Side chains at the interface of a minibinder and an Asp23/Gls24 protein

The starting design is a 72-residue minibinder that rests two helices and part of a sheet against its target, an Asp23/Gls24 family protein from Anaerococcus. All structures and binding effects described here are computed, and none has been measured.

Target sequence: MANNFRNGQVRIANEILDQLAIRASEEINGVHTPQANDNKLNISQNGPKSTVSQVDGKLHVNLIVNLDKNVNVKKTVKDIQENVVRVIESMTGLRVSRVNVDVPKLVF

Starting design: SKEAEERIAILMAFLNKLVDNGLFERTPVPAEDADRALEEAEAAGEHVLAILFARNKKGEPVYIFFKLLPNQ

Structure prediction before any mutation:
Amino acid sequence: MANNFRNGQVRIANEILDQLAIRASEEINGVHTPQANDNKLNISQNGPKSTVSQVDGKLHVNLIVNLDKNVNVKKTVKDIQENVVRVIESMTGLRVSRVNVDVPKLVF
Amino acid sequence: SKEAEERIAILMAFLNKLVDNGLFERTPVPAEDADRALEEAEAAGEHVLAILFARNKKGEPVYIFFKLLPNQ
């Protein structure tokens, strides 16, 4: 039986990478982050959502975020992309080659 | 390496917050048992989302399994 854990290997599922991407996006001013009501994850469609996939050994991150109505959208999207790369790579050592950001609505 | 250890420590702190929020459970497993523990968890249908290396208080190597809690 091969010992897959020799030399301190780390395993991180895509669901954890999703949470890192969501947190990184929430750090950016203008990203809509509705408060959870009481004790559950916010299940409304207004909070950030993430799907991470691995393509050719690198991570592709697809984010859906809502932005506050008065932000500069192009700048805010760029800030999101840069911070998502920074957070994932610094915390996991995995390489991120693409961050797509979809902004379906601006919220008042 | 020192950089890798620092990165693992930061990620451990993040995952521990998810445990505190009730999303995961945390199970330390001695390093010599980790392969079997993973095989058993997967066979049981448990959702192991992260495994990080650590050392216990005695300096012995362990792997910390972070498992998604079942539906509540």

On the binder's first helix, Arg7 lies across target residues Ser90 to Gly93, while Ile8, Ile10, Leu11, Phe14 and Leu15 cover a largely nonpolar surface that includes the target's Val10, Ile12, Ile16, Leu20 and Met91. The binder's second strand pairs with the target backbone, Leu49 with target Ala13 and Ile51 with target Arg11. Its second helix and Tyr63 meet the target's N-terminal stretch around Phe5.

Each mutant is made from the running best and compared with it. At first, that is the starting design.

What does asparagine in place of Asp35, on the binder's second helix, do?

Result: The mutant is predicted to bind worse. Asp35 hydrogen-bonds to the backbone of target Asn3 and Asn4, whereas the mutant cannot be placed reliably on the target. The side chains are similar in size, so this arrangement may depend on the charged carboxylate as an acceptor.

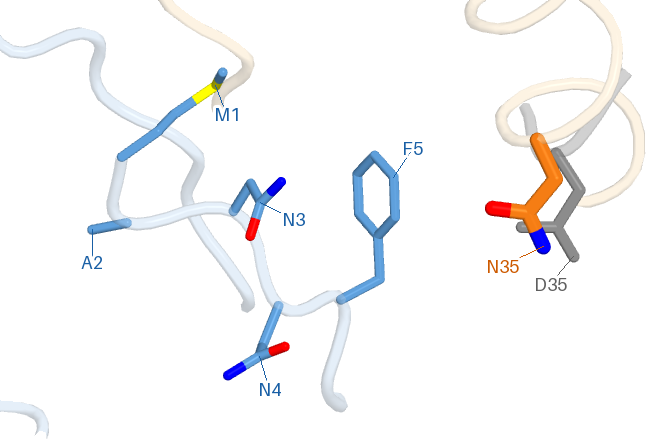
Asparagine in place of Asp35 near target Met1 to Phe5, with the old side chain gray, the new one orange and the target's residues blue. Here and below, any dashes link polar atoms that lie close in one sampled model; the discussion ignores those that don't recur across predictions.

What about valine in place of Arg7, on the first helix?

Result: This mutant is predicted to bind far worse. Arginine lies along the target's Ser90 to Gly93, and with valine no dependable complex emerges. A short, branched side chain probably cannot span that surface.

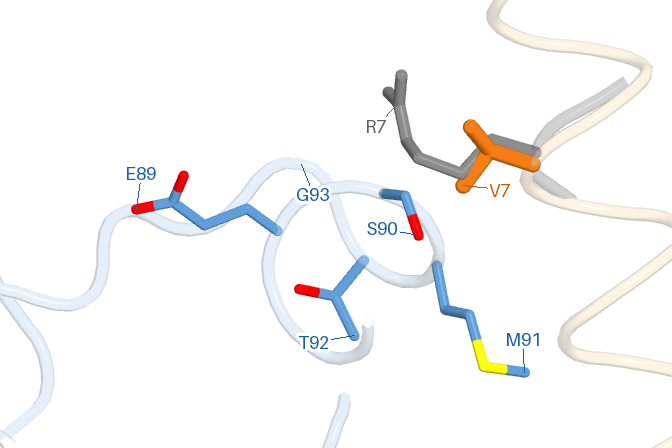
Valine in place of Arg7, beside target Glu89 to Gly93.

Suppose we combine methionine in place of Asp35 with histidine in place of Tyr63?

Result: The pair is predicted to bind far worse. Both original residues hydrogen-bond to the target's N-terminal backbone, the tyrosine reaching Phe5 and Gly8 from the third strand. Those bonds may be lost, but the mutant's placement is uncertain and the blame cannot be divided.

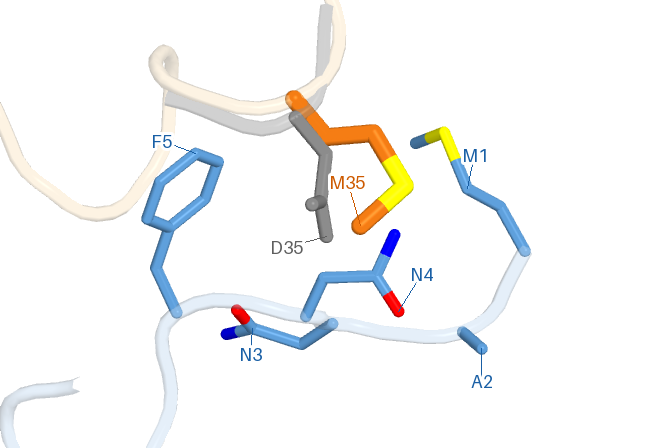
Methionine in place of Asp35, laid onto the earlier design's pose near target Met1 to Phe5.

How does isoleucine in place of Leu11, on the first helix, fare?

Result: It is predicted to bind far worse. Leu11 sits against target Ile12, and the mutant's contacts are unresolved. Isoleucine is equally large but branches next to the backbone, which may spoil a close fit or strain the helix.

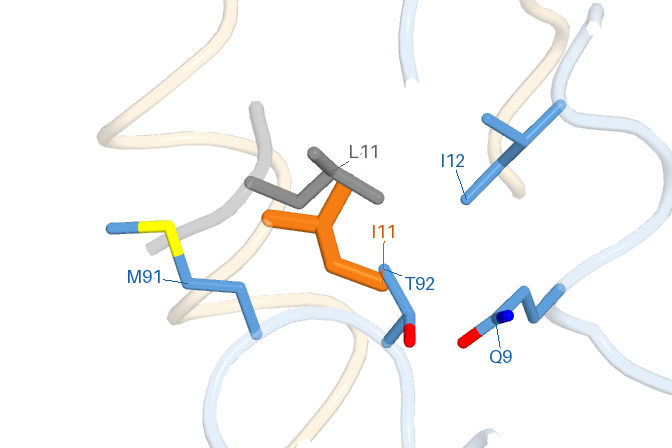
Isoleucine in place of Leu11, with target Gln9, Ile12, Met91 and Thr92.

On the second strand, what follows from aspartate in place of Ala50 and histidine in place of Ile51?

Result: Predicted binding is far worse. Ala50 only grazes target Arg11 and Ile16, while Ile51 leans on target Phe5 and pairs with the Arg11 backbone. No trustworthy arrangement is found for the mutant. Polar groups may be unwelcome here, though either substitution could be responsible.

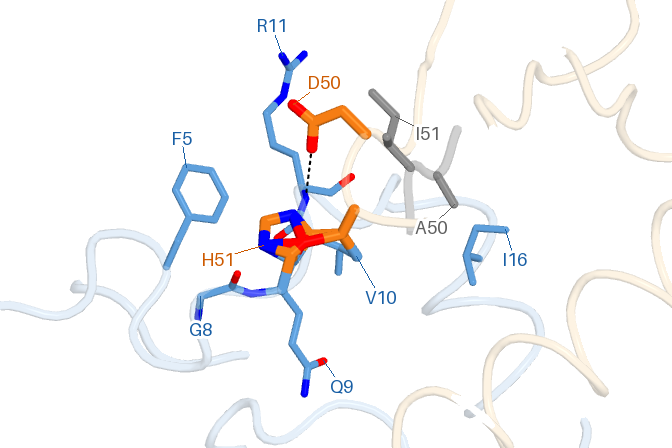
Aspartate in place of Ala50 and histidine in place of Ile51, near target Phe5, Val10, Arg11 and Ile16.

What if we put valine in place of Leu11 and isoleucine in place of Leu49?

Result: The mutant is predicted to bind far worse. The leucines touch target Ile12 and the Ala13, Glu15 and Ile16 patch, respectively, and where their replacements sit is unclear. Valine branches as isoleucine does, making position 11 a suspect, but the two effects are not separated.

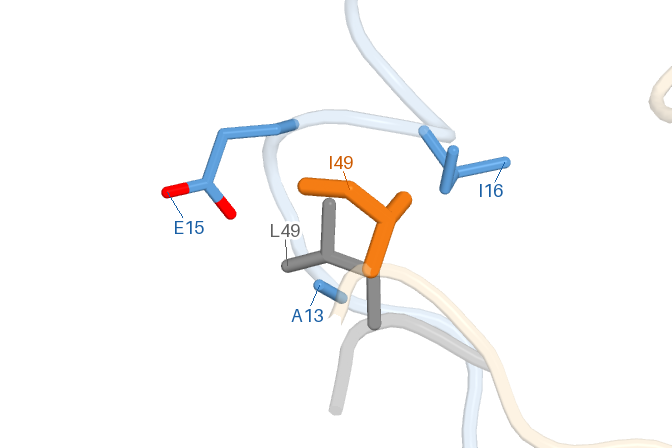
Isoleucine in place of Leu49, beside target Ala13, Glu15 and Ile16.

And valine in place of Leu49, with proline in place of Phe53?

Result: Predicted binding is about the same, so neither is kept. Val49 retains the backbone bond to target Ala13 and the contact with Ile16, but leaves Glu15, which gains a hydrogen bond from binder His47. Pro53 touches target Val10 as well as Gly8, while binder Asp35 slips off target Phe5. Gains and losses may cancel.

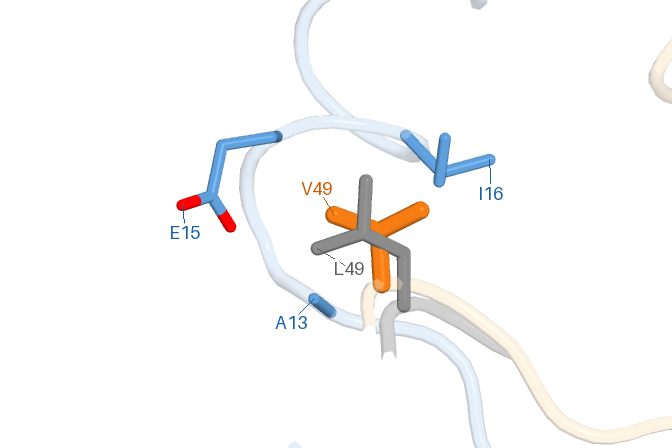
Valine in place of Leu49, beside target Ala13, Glu15 and Ile16.

What does phenylalanine in place of Leu49 bring?

Result: It is predicted to bind worse. Leucine fits against target Ala13, Glu15 and Ile16, and the mutant has no well-defined position. The rigid ring may suit that patch less well than an aliphatic side chain.

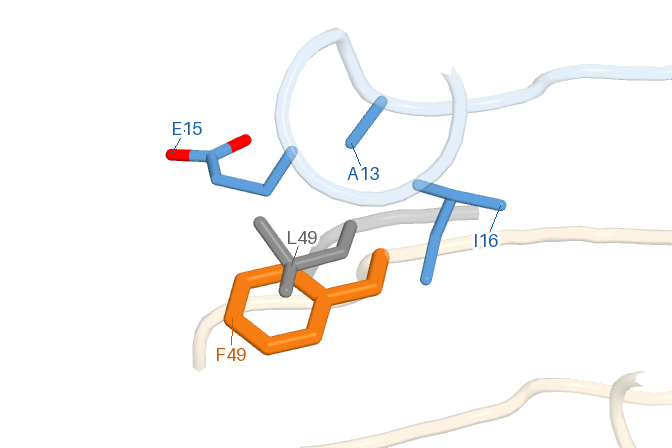
Phenylalanine in place of Leu49, beside target Ala13, Glu15 and Ile16.

How about tyrosine in place of Leu15, on the first helix?

Result: This one is predicted to bind far worse. Leu15 rests on target Ile16, and the tyrosine's contacts cannot be read with confidence. A larger ring tipped with a hydroxyl plausibly crowds this nonpolar spot.

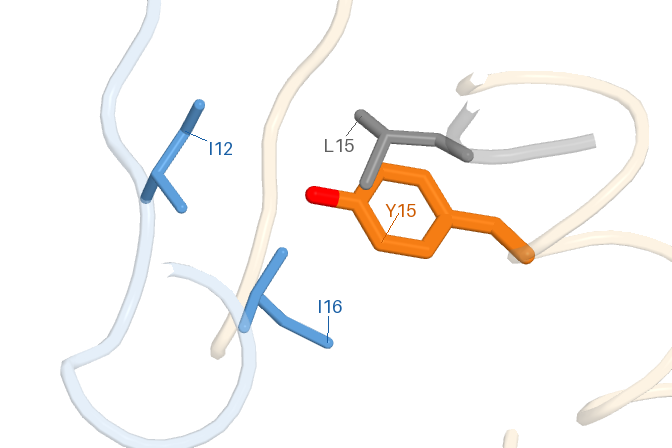
Tyrosine in place of Leu15, with target Ile12 and Ile16.

What happens with threonine in place of Tyr63?

Result: The mutant is predicted to bind worse. Its docking is uncertain, but threonine's hydroxyl probably falls short of the backbone of target Phe5 and Gly8, which tyrosine bonds to in this design.

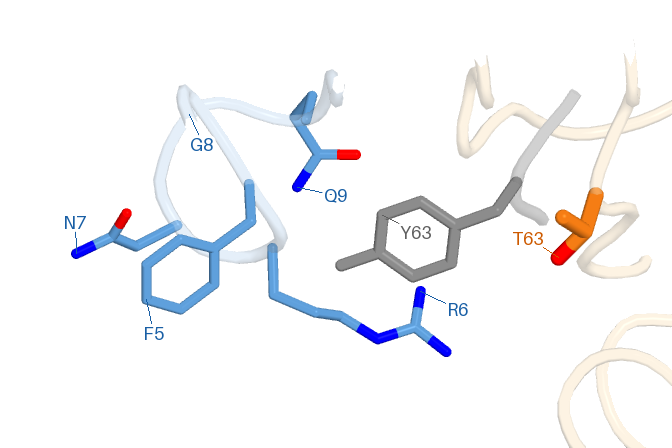
Threonine in place of Tyr63, near target Phe5 to Gln9.

What would you expect from leucine in place of Asp35?

Result: It is predicted to bind worse. No reliable complex shows the new contacts. Leucine's side chain cannot hydrogen-bond, so losing the links to target Asn3 and Asn4 is a likely cost.

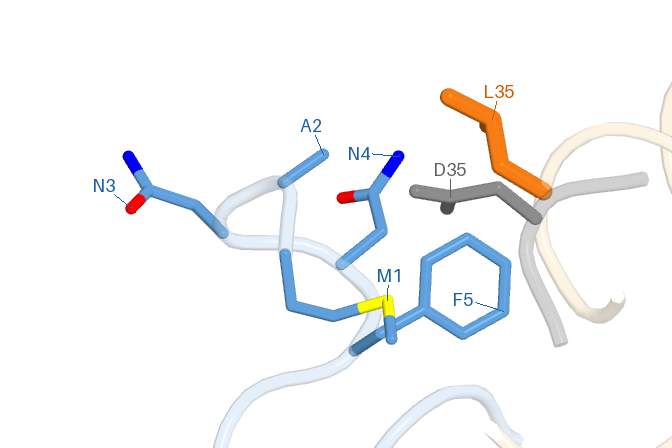
Leucine in place of Asp35, near target Met1 to Phe5.

And from serine in place of Arg7?

Result: Predicted binding is worse, though the drop is smaller than with valine. Again the binder's position is unsettled. Both replacements are short, which suggests that arginine's reach across target Ser90 to Gly93 matters.

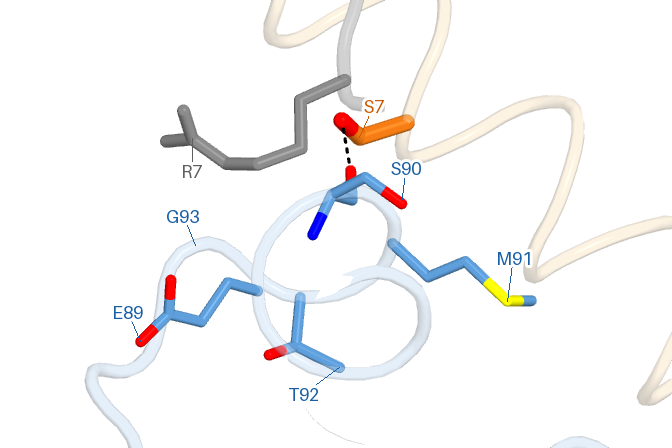
Serine in place of Arg7, beside target Glu89 to Gly93.

What does glutamate in place of Asn21, on the first helix, do?

Result: The mutant is predicted to bind better and becomes the running best. Asn21 has no lasting contact with the target, whereas Glu21 forms a salt bridge with target Arg23. Added length and negative charge seem to recruit a partner at the edge of the nonpolar surface.

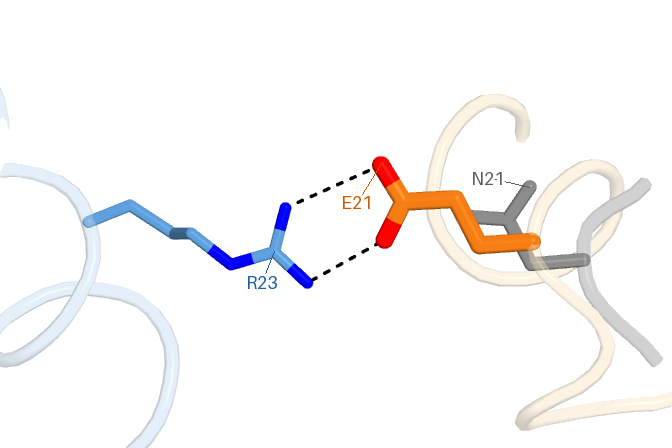
Glutamate in place of Asn21, with target Arg23.

With Glu21 present, how does phenylalanine in place of Leu49 fare?

Result: Once more it is predicted to bind worse, and leucine stays. Phe49 keeps the backbone bond to target Ala13 and touches Ala13, Glu15 and Ile16 just as leucine does, so the contacts do not explain the loss.

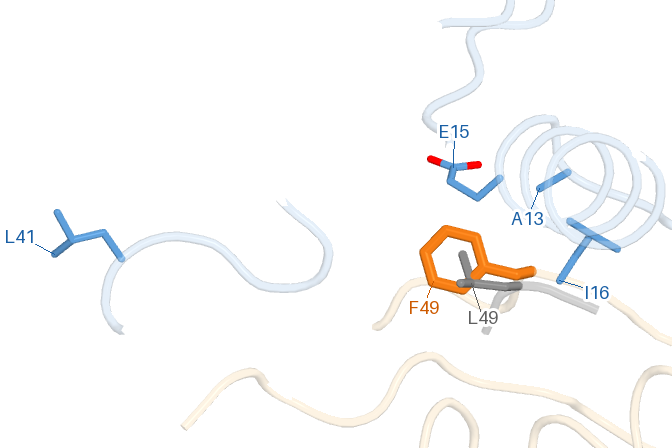
Phenylalanine in place of Leu49, with target Ala13, Glu15, Ile16 and Leu41.

What about leucine in place of Phe24, on the first strand?

Result: This mutant is predicted to bind far better, and Leu24 joins Glu21 in the running best. Phe24 presses on target Ile16, which leucine merely brushes, and binder Tyr63 gains a hydrogen bond to the backbone of target Arg6. The smaller residue may let the binder settle more comfortably, but the contacts hardly account for so large a gain.

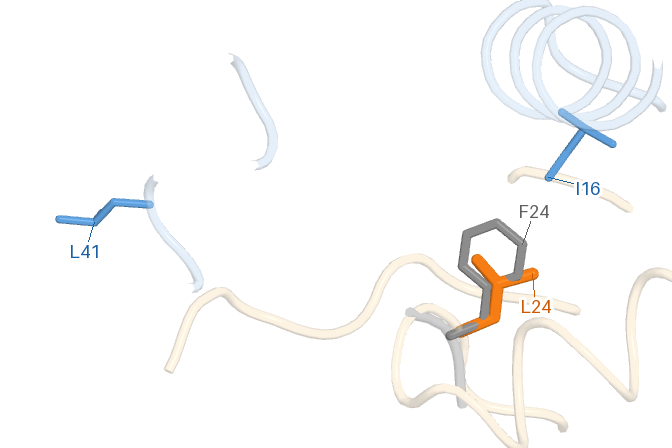
Leucine in place of Phe24, with target Ile16 and Leu41.

Suppose we pair methionine in place of Ile10 with proline in place of Phe53?

Result: The pair is predicted to bind better, and both are carried forward. The longer, flexible Met10 reaches target Ser90 as well as Met91, and position 53 trades target Gly8 for Val10. Meanwhile binder Phe14 leaves target Met91, and Tyr63 loses its bond to target Arg6. Neither substitution is tested alone, so the credit belongs to the pair.

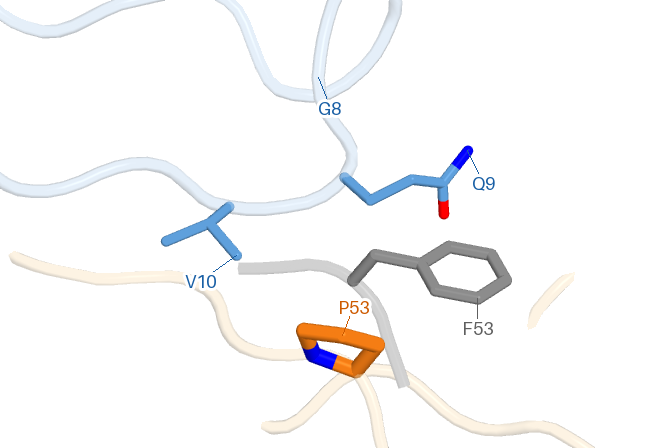
Proline in place of Phe53, beside target Gly8, Gln9 and Val10.

In this running best, what does methionine in place of Asp35 do by itself?

Result: Predicted binding is essentially unchanged, and Asp35 stays. By now the aspartate only skims target Phe5, so there may be little to lose. Methionine contacts target Ala2 and Phe5, and binder Leu38 gains target Arg11, but Pro53 comes away from target Val10.

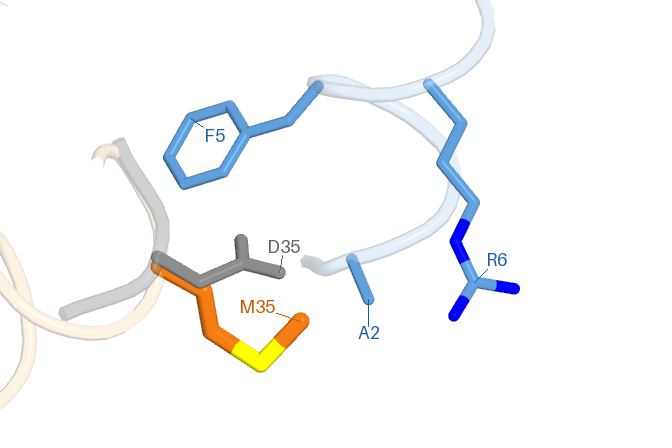
Methionine in place of Asp35, near target Ala2, Phe5 and Arg6.

What follows from leucine in place of Phe14 together with isoleucine in place of Ala34?

Result: The mutant is predicted to bind far worse. Phe14 spans target Gln19, Leu20 and Arg23, and leucine misses Gln19. On the second helix, Ile34 loses alanine's contact with target Phe5. One residue may be too small and the other too bulky, but their shares are unknown.

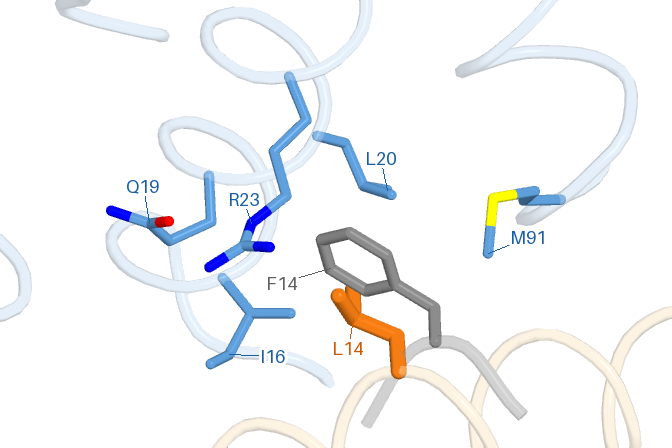
Leucine in place of Phe14, with target Ile16, Gln19, Leu20, Arg23 and Met91.

How does leucine in place of Tyr63 fare?

Result: It is predicted to bind about as well, and tyrosine is retained. Tyr63 now rests on target Phe5 without its earlier hydrogen bonds, perhaps making it easier to replace. Leu63 makes no persistent contact, and binder Ala34, Leu38 and Ile51 also lose Phe5. New contacts from binder Glu42 and Val48 to target Met1 may compensate.

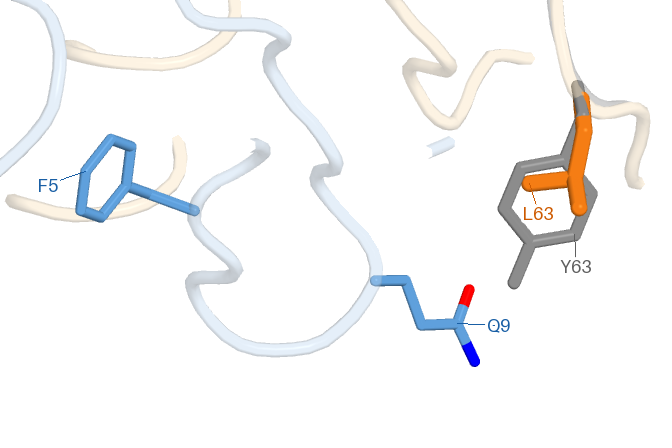
Leucine in place of Tyr63, with target Phe5 and Gln9.

The best design overall carries methionine in place of Ile10, glutamate in place of Asn21, leucine in place of Phe24 and proline in place of Phe53. It is predicted to bind far better than the start, and its interface is modelled with confidence.

Final design: SKEAEERIAMLMAFLNKLVDEGLLERTPVPAEDADRALEEAEAAGEHVLAILPARNKKGEPVYIFFKLLPNQ

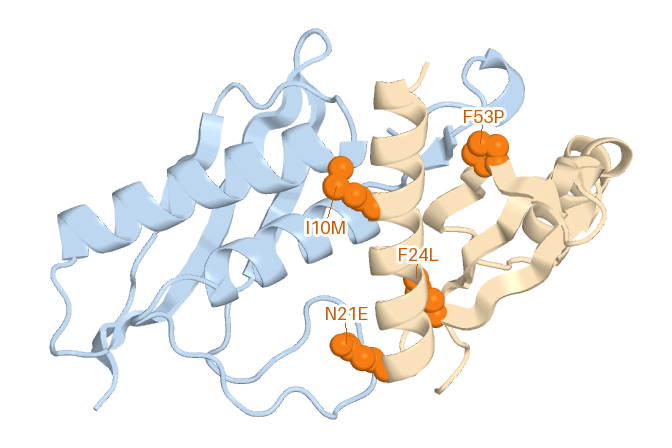
The whole final complex, with the target pale blue, the binder pale orange and the side chains that differ from the start as orange spheres.

So what does this target want from a binder? On the first helix, the predictions favor a long arginine at 7 across target Ser90 to Gly93, leucines at 11 and 15 against target Ile12 and Ile16, and glutamate at 21 opposite target Arg23. On the sheet, they favor leucine over phenylalanine at both 24 and 49, with the backbone of 49 and 51 paired to target Ala13 and Arg11.

Support for Met10 with Pro53, Phe14 with Ala34, and Ala50 with Ile51 comes only from paired substitutions. Asp35 and Tyr63 appear to matter while they hydrogen-bond to the target's N-terminal backbone, and less once those bonds are absent. The predictions argue against short residues at 7, branching next to the backbone at 11, aromatic rings at 15, 24 and 49 around target Ile16, and a polar pair at 50 and 51.